Q: What surface of the target does this binder cover?

A: The target is a T6SS transcription factor RovC-like DNA binding domain-containing protein from Alphaproteobacteria, possibly just one domain of it. The binder, an antibody Fv, covers a mostly helical surface with both hydrophobic and charged side chains. All structures and outcomes here are computed predictions, not assay measurements.

Q: Here is the target sequence: MAKPQFLDEPPQDQQLTSYDREHMALYLRLLDAHRDGADWREAVQILFKLDPAVDPERCRKVHDAHLARAQWMTEHGYRELLGRDRPG

And here is the starting design: VH: QVQLVQSGAEVKKPGSSVKVSCKASGGIFKDYAFHWVRQAPGQGLEWMGGIIVRSGTTDYNQRFKGRVTITADESTSTAYMELSSLRSEDTAVYYCARGENSSLEASDNLYWGQGTLVTVSS VL: DIVMTQTPLSLSVTPGQPASISCRSSQSLLRYGFLNLLHWYLQKPGQSPQLLIYFASLRASGVPDRFSGSGSGTDFTLKISRVEAEDVGVYYCMQLLQVPLTFGQGTKLEIK

A model of the two together, with the target as the first chain:
């Protein structure tokens, strides 16, 4: 059975989740769009393939929750990705 | 399930052209970017270029500019690479690869076809 | 173009022993202060490349935990804690920060 492509909100944790690892490129693209000043409606259409005219409240929630998680990574999650840990 | 199936091996004469196909399944073809990478015998991997299917946008490694043309056919879910003015140095295995998004950069993974050997006999 | 340099180019390892492969880029691959746009691939004899590590440190699905990646910016390392016979092949690092996408020269790993 195929997994959903994305959840409405990423699972929250103080460490990286398996969902985060599977969607790292999505987070990167959200950060790029945000930096470039893209309209959230355009970003959600392009990155999530959702139509904001059909369900704008859900689309906004999906966009904002994922962007917030990506921004968290720029501020708090970077230590796991920068290779501070040594493998056993 | 992602699958990339490439056309069969080819033997070509110097000065001719070759067109390699890459039929994709798994996902919506239009949502992806496709890359072509070659590997000469005993050598490493060399990116040739790619195409963003939705926009038709292409980008090419400058080492091949003028000789390589990359296209995509949405109706058959097939990407193509054509290399012209073949030389013996173009003997290599040619791979197609698909990213997970519609960008030529920053993909989680590239899914690779089985490769197509092109032999240019001098 | 971003130049990727691997060392060593060839590595002969006794089974059960560790191995380490270095990859250096001519410019930083770090984006947004946290994400390194570098992947490691293994090409087993006669096969297409297969993803081992993405974004410098994340292990791909199905890859044994004896494989690990580390490093940031311009210096990256792939480690195999205990080499097994099935690990034979050529290891490549690849940068995905910008086109043209570029690869290291490859590191051929053999069993001694």
């Amino acid at each position: 059975m195929a997994k959903p492509q994305f959840l409405d909100e990423p699972p929250q944790d103080q460490q990286l989740t398996s969902y985060d690892r599977e969607h790292m490129a999505l987070y990167l693209r959200l950060l790029d769009a945000h930096r470039d000043g893209a309209d959230w409606r355009e970003a959600v259409q392009i990155l999530f393939k959702l139509d904001p005219a059909v369900d704008p409240e859900r689309c906004r929630k999906v966009h904002d929750a994922h962007l917030a998680r990506a921004q968290w990574m720029t501020e708090h999650g970077y230590r796991e990705l920068l290779g501070r840990d040594r493998p056993g | 399930q992602v699958q990339l199936v490439q056309s069969g091996a080819e033997v070509k004469k110097p000065g001719s052209s070759v067109k390699v196909s890459c039929k994709a399944s798994g996902g919506i073809f239009k949502d992806y970017a496709f890359h072509w990478v070659r590997q000469a015998p005993g050598q490493g991997l060399e990116w040739m270029g790619g195409i963003i299917v939705r926009s038709g946008t292409t980008d090419y490694n400058q080492r091949f500019k003028g000789r390589v043309t990359i296209t995509a056919d949405e109706s058959t879910s097939t990407a193509y690479m054509e290399l012209s003015s073949l030389r013996s140095e173009d003997t290599a295995v040619y791979y197609c690869a698909r990213g997970e998004n519609s960008s030529l950069e920053a993909s989680d993974n590239l899914y690779w076809g089985q490769g197509t050997l092109v032999t240019v006999s001098s | 173009d971003i130049v990727m340099t691997q060392t060593p180019l060839s590595l002969s390892v006794t089974p059960g022993q560790p191995a380490s492969i270095s990859c250096r880029s001519s410019q930083s691959l770090l984006r947004y202060g946290f994400l390194n746009l570098l992947h490691w691939y293994l090409q087993k004899p006669g096969q297409s490349p297969q993803l081992l590590i993405y974004f410098a440190s994340l292990r791909a699905s199905g890859v044994p935990d004896r494989f690990s990646g580390s490093g940031s910016g311009t210096d990256f390392t792939l480690k195999i804690s205990r080499v097994e016979a099935e690990d034979v092949g050529v290891y490549y690092c690849m940068q995905l920060l910008q086109v043209p996408l570029t690869f290291g020269q490859g590191t051929k790993l053999e069993i001694k």

How are the residues labelled?

A: HC and LC mark the binder's heavy and light chains, each numbered sequentially rather than by an antibody scheme. Residues without a prefix are the target's. Each mutant is made from and compared with the working design, the best so far.

Q: LC Leu37, in CDR-L1, rests against the target's Leu28. What does LC Leu37Phe do?

A: It ranks lower, so leucine stays. The phenylalanine still meets Leu28 but gains no other partner. Its rigid, bulkier ring probably fits this space less well.

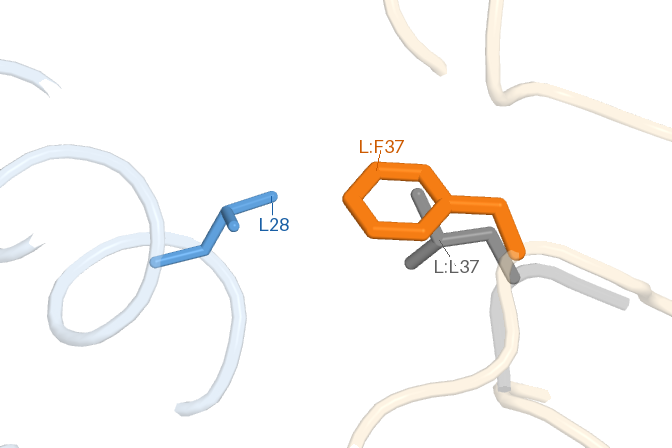
LC Leu37Phe beside Leu28, with the old side chain in gray, the new one in orange and the target in blue. These views use one predicted model apiece and draw its polar contacts as dashes; the text goes by what most predictions agree on, which may be fewer bonds.

Q: In the same loop, LC Tyr32 lies against Leu28, Leu31 and Asp32, with hydrogen bonds to the Asp32 side chain and the backbone of Leu31 and Asp32. What about LC Tyr32Pro?

A: That swap is predicted to weaken binding greatly and is dropped. No reliable bound structure emerges. Proline cannot donate those hydrogen bonds, and it may also distort the loop.

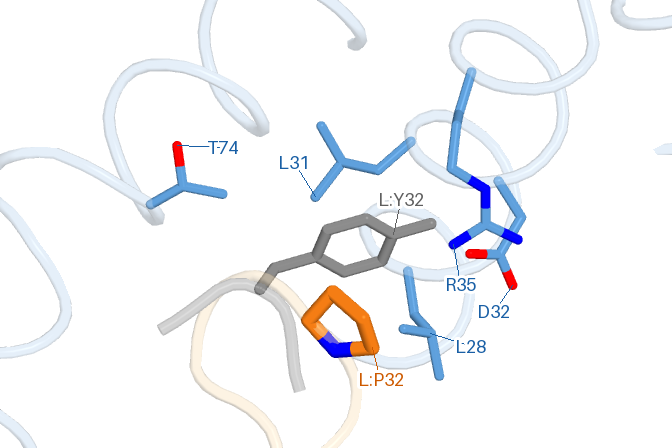
LC Tyr32Pro with the target's Leu28, Leu31, Asp32 and Arg35.

Q: LC Arg31 forms a salt bridge with Asp32 but sits near Arg35, another positive charge. How does LC Arg31Tyr fare?

A: It ranks about level, and arginine stays. The tyrosine contacts Leu28 and Asp32 and hydrogen-bonds to Asp32 and Arg35. These contacts, with relief from repulsion, plausibly offset the lost salt bridge.

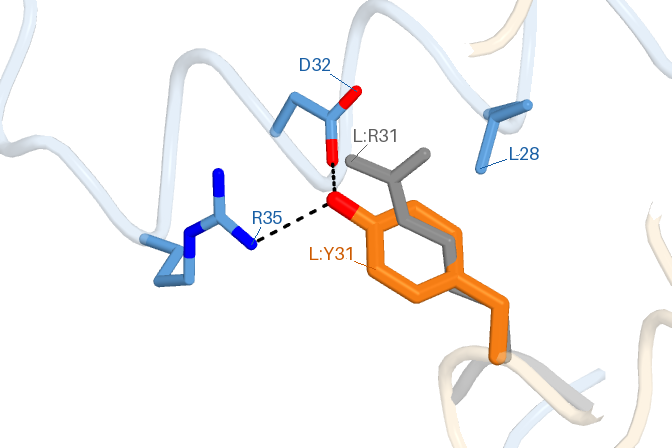
LC Arg31Tyr near the target's Leu28, Asp32 and Arg35.

Q: And if LC Arg31Met replaces that salt bridge partner with a nonpolar side chain?

A: Again there is little change, and the swap is not kept. Methionine only grazes Leu28, Asp32 and Arg35. This suggests that arginine's attraction and repulsion roughly cancel, leaving the position with little net contribution.

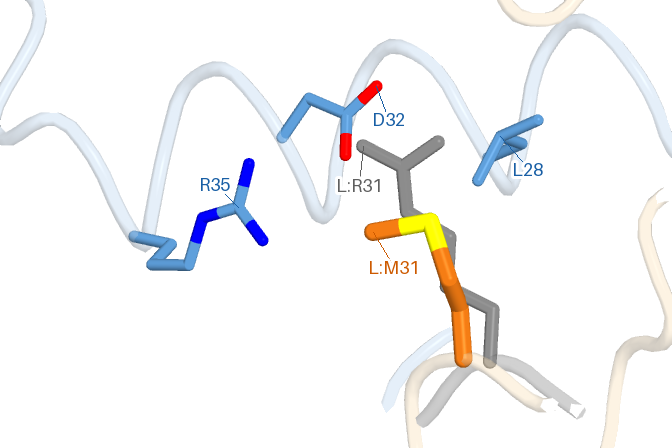
LC Arg31Met near the target's Leu28, Asp32 and Arg35.

Q: LC Phe34, also in CDR-L1, nestles among Leu31, Met73, Thr74, Tyr78 and Leu81. What happens with LC Phe34Ser?

A: The mutant is far inferior by the score and is set aside. Its placement on the target is too uncertain to describe. A small, polar serine would presumably leave this largely hydrophobic pocket unfilled.

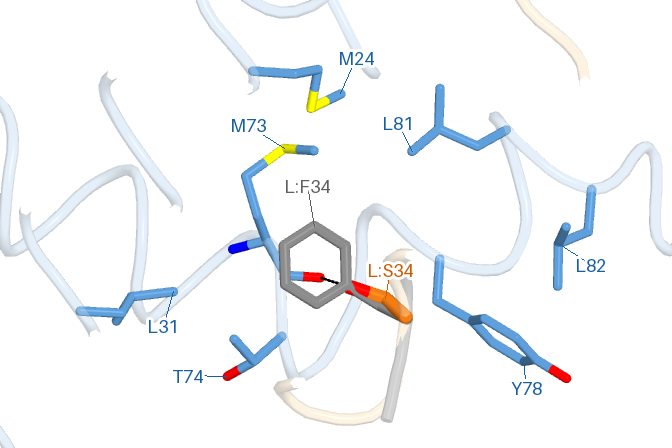
LC Phe34Ser among the target's Leu31, Met73, Thr74, Tyr78 and Leu81.

Q: In CDR-H3, HC Asp108 touches Ala25. Does HC Asp108Tyr make a difference?

A: Hardly any, so aspartate remains. Tyrosine sits against the same alanine, and its extra surface apparently finds nothing more to grip.

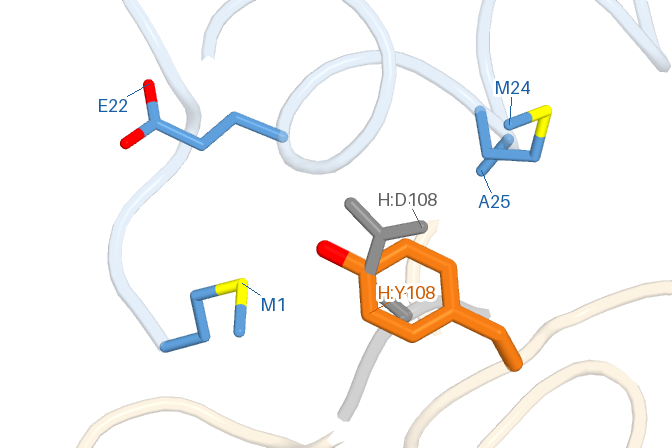
HC Asp108Tyr with the target's Glu22, Met24 and Ala25.

Q: Back in the pocket around Met73 and Tyr78, how does LC Phe34Thr compare?

A: It ranks far lower, and phenylalanine stays. The prediction settles on no dependable binding position. Threonine has a methyl group that serine lacks, but that is probably much too little to replace an aromatic ring.

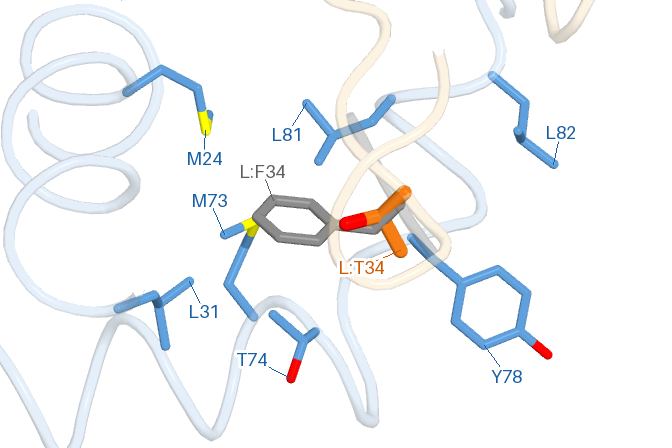
LC Phe34Thr among the target's Leu31, Met73, Thr74, Tyr78 and Leu81.

Q: What about LC Tyr32His, where tyrosine touches Leu28 and hydrogen-bonds to Leu31 and Asp32?

A: It is predicted to strengthen binding and joins the working design. Histidine lies against Leu31, Asp32 and now Arg35, and keeps hydrogen bonds to both the side chain and backbone of Asp32. The Leu28 contact and the bond to the Leu31 backbone are gone in this model. A smaller ring that can still donate a hydrogen bond, as proline cannot, may fit this polar edge better.

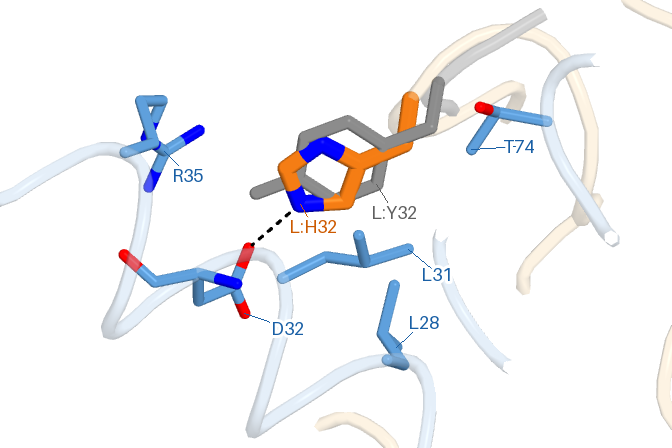
LC Tyr32His with the target's Leu28, Leu31, Asp32 and Arg35.

Q: LC Phe34Glu puts a longer, charged side chain where the ring meets Leu31, Met73 and their neighbours. How does that rank?

A: Far below the working design, so it is discarded. The complex cannot be modelled with confidence. Burying a carboxylate among hydrophobic residues is costly, and like serine and threonine, glutamate probably cannot reproduce the ring's packing.

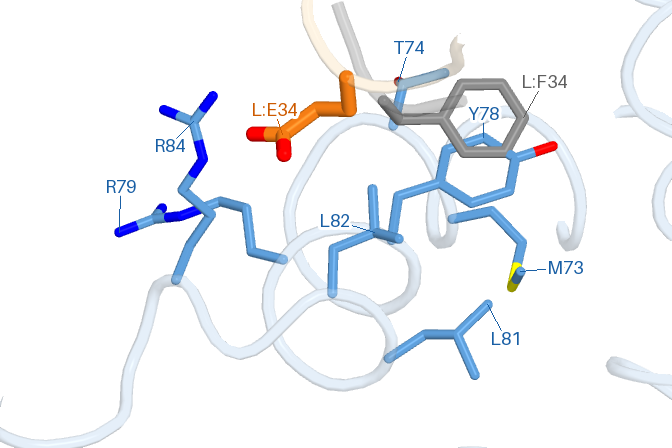
LC Phe34Glu with the target's Met73, Thr74, Tyr78 and Leu81.

Q: What if HC Asp108Ser shortens the side chain against Ala25?

A: Predicted binding is essentially unchanged, and aspartate stays. Serine only brushes Ala25. With tyrosine also neutral, neither size nor charge seems to matter much here.

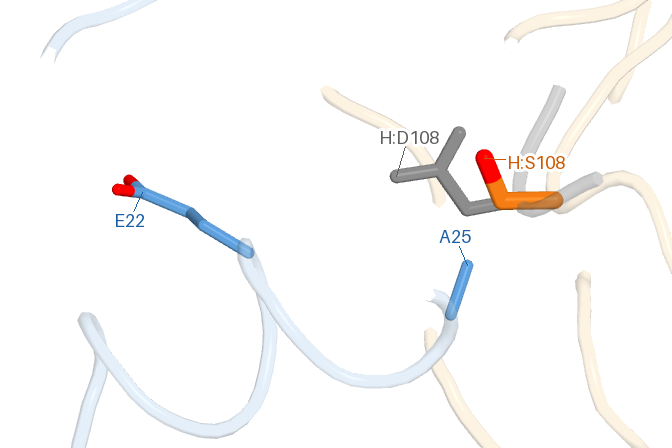
HC Asp108Ser beside the target's Glu22 and Ala25.

Q: HC Ser102, in the same loop, has no consistent contact with the target. What does HC Ser102Gly do?

A: It ranks about the same and is not carried forward. Glycine makes no lasting contact either, so there is presumably little to lose or gain.

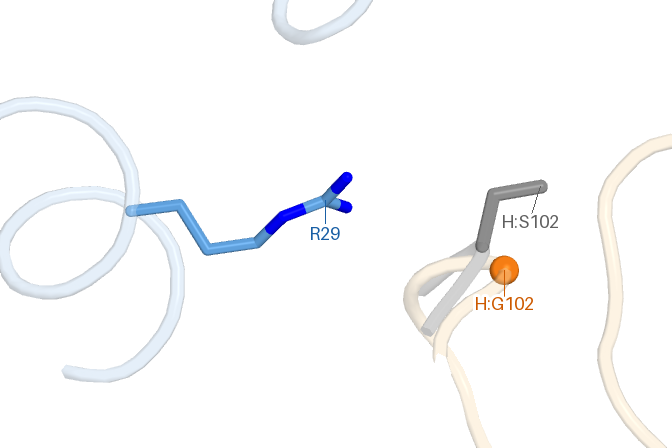
HC Ser102Gly with the target's Arg29.

Q: HC Arg54, in CDR-H2, also lacks a stable partner on the target. And HC Arg54Tyr?

A: This mutant is superior by the score and becomes the working design. Tyrosine finds no stable partner either, while LC His32 loses its packing against Asp32. The contacts do not explain the gain. Removing a positive charge in the vicinity of Lys49 might help, but that is conjecture.

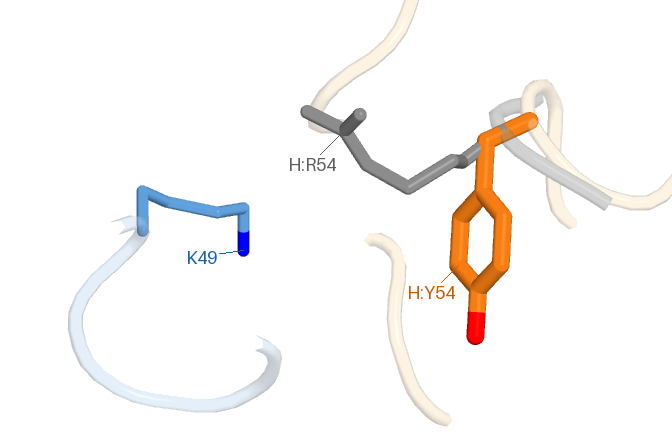
HC Arg54Tyr with the target's Lys49.

Q: In this working design, HC Ser102 hydrogen-bonds to Arg29. How does HC Ser102Gly fare now?

A: Once more it comes out about level, so serine stays. Glycine loses touch with the target, and LC His32 regains its packing against Asp32. Either the serine's hydrogen bond is worth little or the two changes balance.

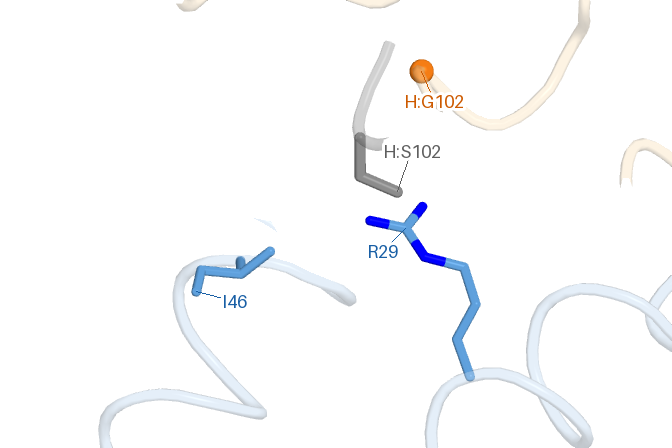
HC Ser102Gly with the target's Arg29 and Ile46.

Q: Nearby in CDR-H3, HC Glu100 forms a salt bridge with Arg29. What follows from HC Glu100Lys?

A: The swap is predicted to weaken binding, and glutamate is retained. Lysine loses the bridge and merely skims Glu22. Elsewhere, LC His32 picks up a hydrogen bond to the Asp32 backbone and LC Leu35 reaches Leu81, but these apparently cannot make up for reversing the charge beside Arg29.

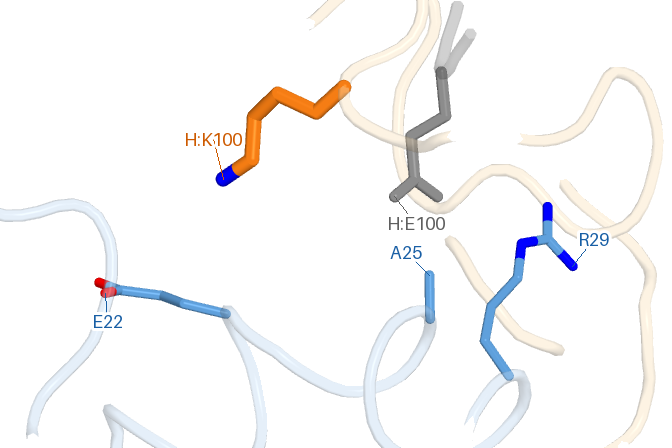
HC Glu100Lys with the target's Glu22, Ala25 and Arg29.

Q: And HC Ser102Asp, at the serine that hydrogen-bonds to Arg29?

A: It ranks higher and enters the working design. Aspartate forms salt bridges with both Arg29 and Lys49. Since removing the serine side chain changes little, the gain likely comes from adding a negative charge within reach of these basic residues.

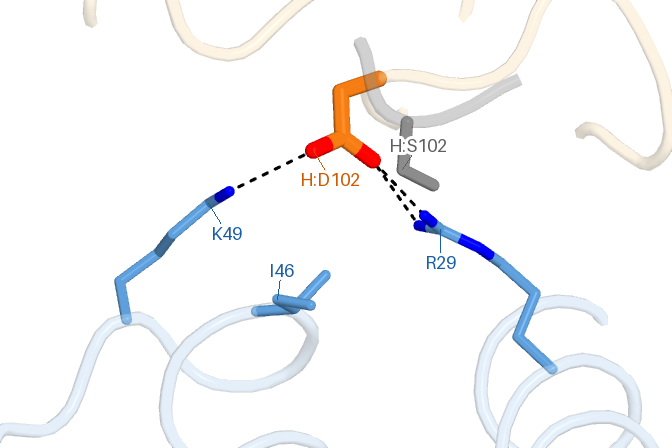
HC Ser102Asp with the target's Arg29, Ile46 and Lys49.

Q: LC Leu35, in CDR-L1, leans on Met24 and Leu28. What does LC Leu35Ala do?

A: The ranking barely moves, and leucine stays. Alanine keeps only the Leu28 contact. Meanwhile LC Phe34 reaches Met24, LC Phe55 reaches Leu28, and LC His32 loses its packing against Arg35. The neighbouring phenylalanines may compensate for the smaller side chain.

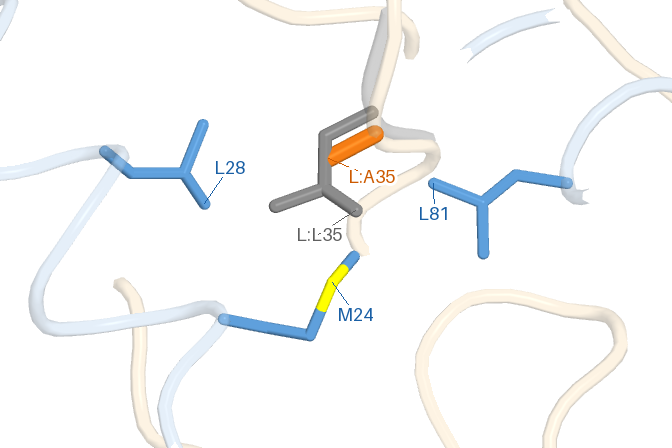
LC Leu35Ala with the target's Met24, Leu28 and Leu81.

Q: Which design ranks highest overall?

A: The one carrying LC Tyr32His, HC Arg54Tyr and HC Ser102Asp. It ranks far higher than the start, and its interface is predicted with confidence. Its sequence is: VH: QVQLVQSGAEVKKPGSSVKVSCKASGGIFKDYAFHWVRQAPGQGLEWMGGIIVYSGTTDYNQRFKGRVTITADESTSTAYMELSSLRSEDTAVYYCARGENDSLEASDNLYWGQGTLVTVSS VL: DIVMTQTPLSLSVTPGQPASISCRSSQSLLRHGFLNLLHWYLQKPGQSPQLLIYFASLRASGVPDRFSGSGSGTDFTLKISRVEAEDVGVYYCMQLLQVPLTFGQGTKLEIK

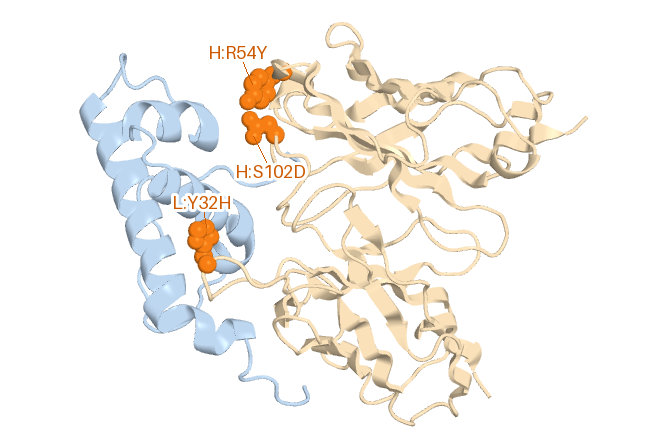
The whole final complex, with the target in pale blue, the binder in pale orange and the side chains that differ from the start as orange spheres.

Q: So what does this target want from a binder?

A: The predictions favor hydrophobic packing from the light chain, above all a large nonpolar ring like LC Phe34 in the pocket lined by Leu31, Met73, Thr74, Tyr78 and Leu81. Beside Asp32, they favor a hydrogen-bonding ring at LC position 32, with histidine ahead of tyrosine. Against Leu28, they prefer LC Leu37 to phenylalanine. LC Tyr54, LC Phe55, LC Ser57 and LC Leu58 extend the modelled interface over Arg21, Met24, Ala25 and Leu81, though no mutant tests them.

On the heavy chain, they favor acidic side chains toward the target's basic residues: HC Asp102 between Arg29 and Lys49, and HC Glu100 over lysine, although its salt bridge is absent from the final model. HC Tyr54 is preferred to arginine for unclear reasons. LC Arg31, LC Leu35 and HC Asp108 tolerate the swaps tried. The predictions argue against a positive charge at HC position 100, and most strongly against proline at LC position 32 and small polar or acidic residues at LC position 34.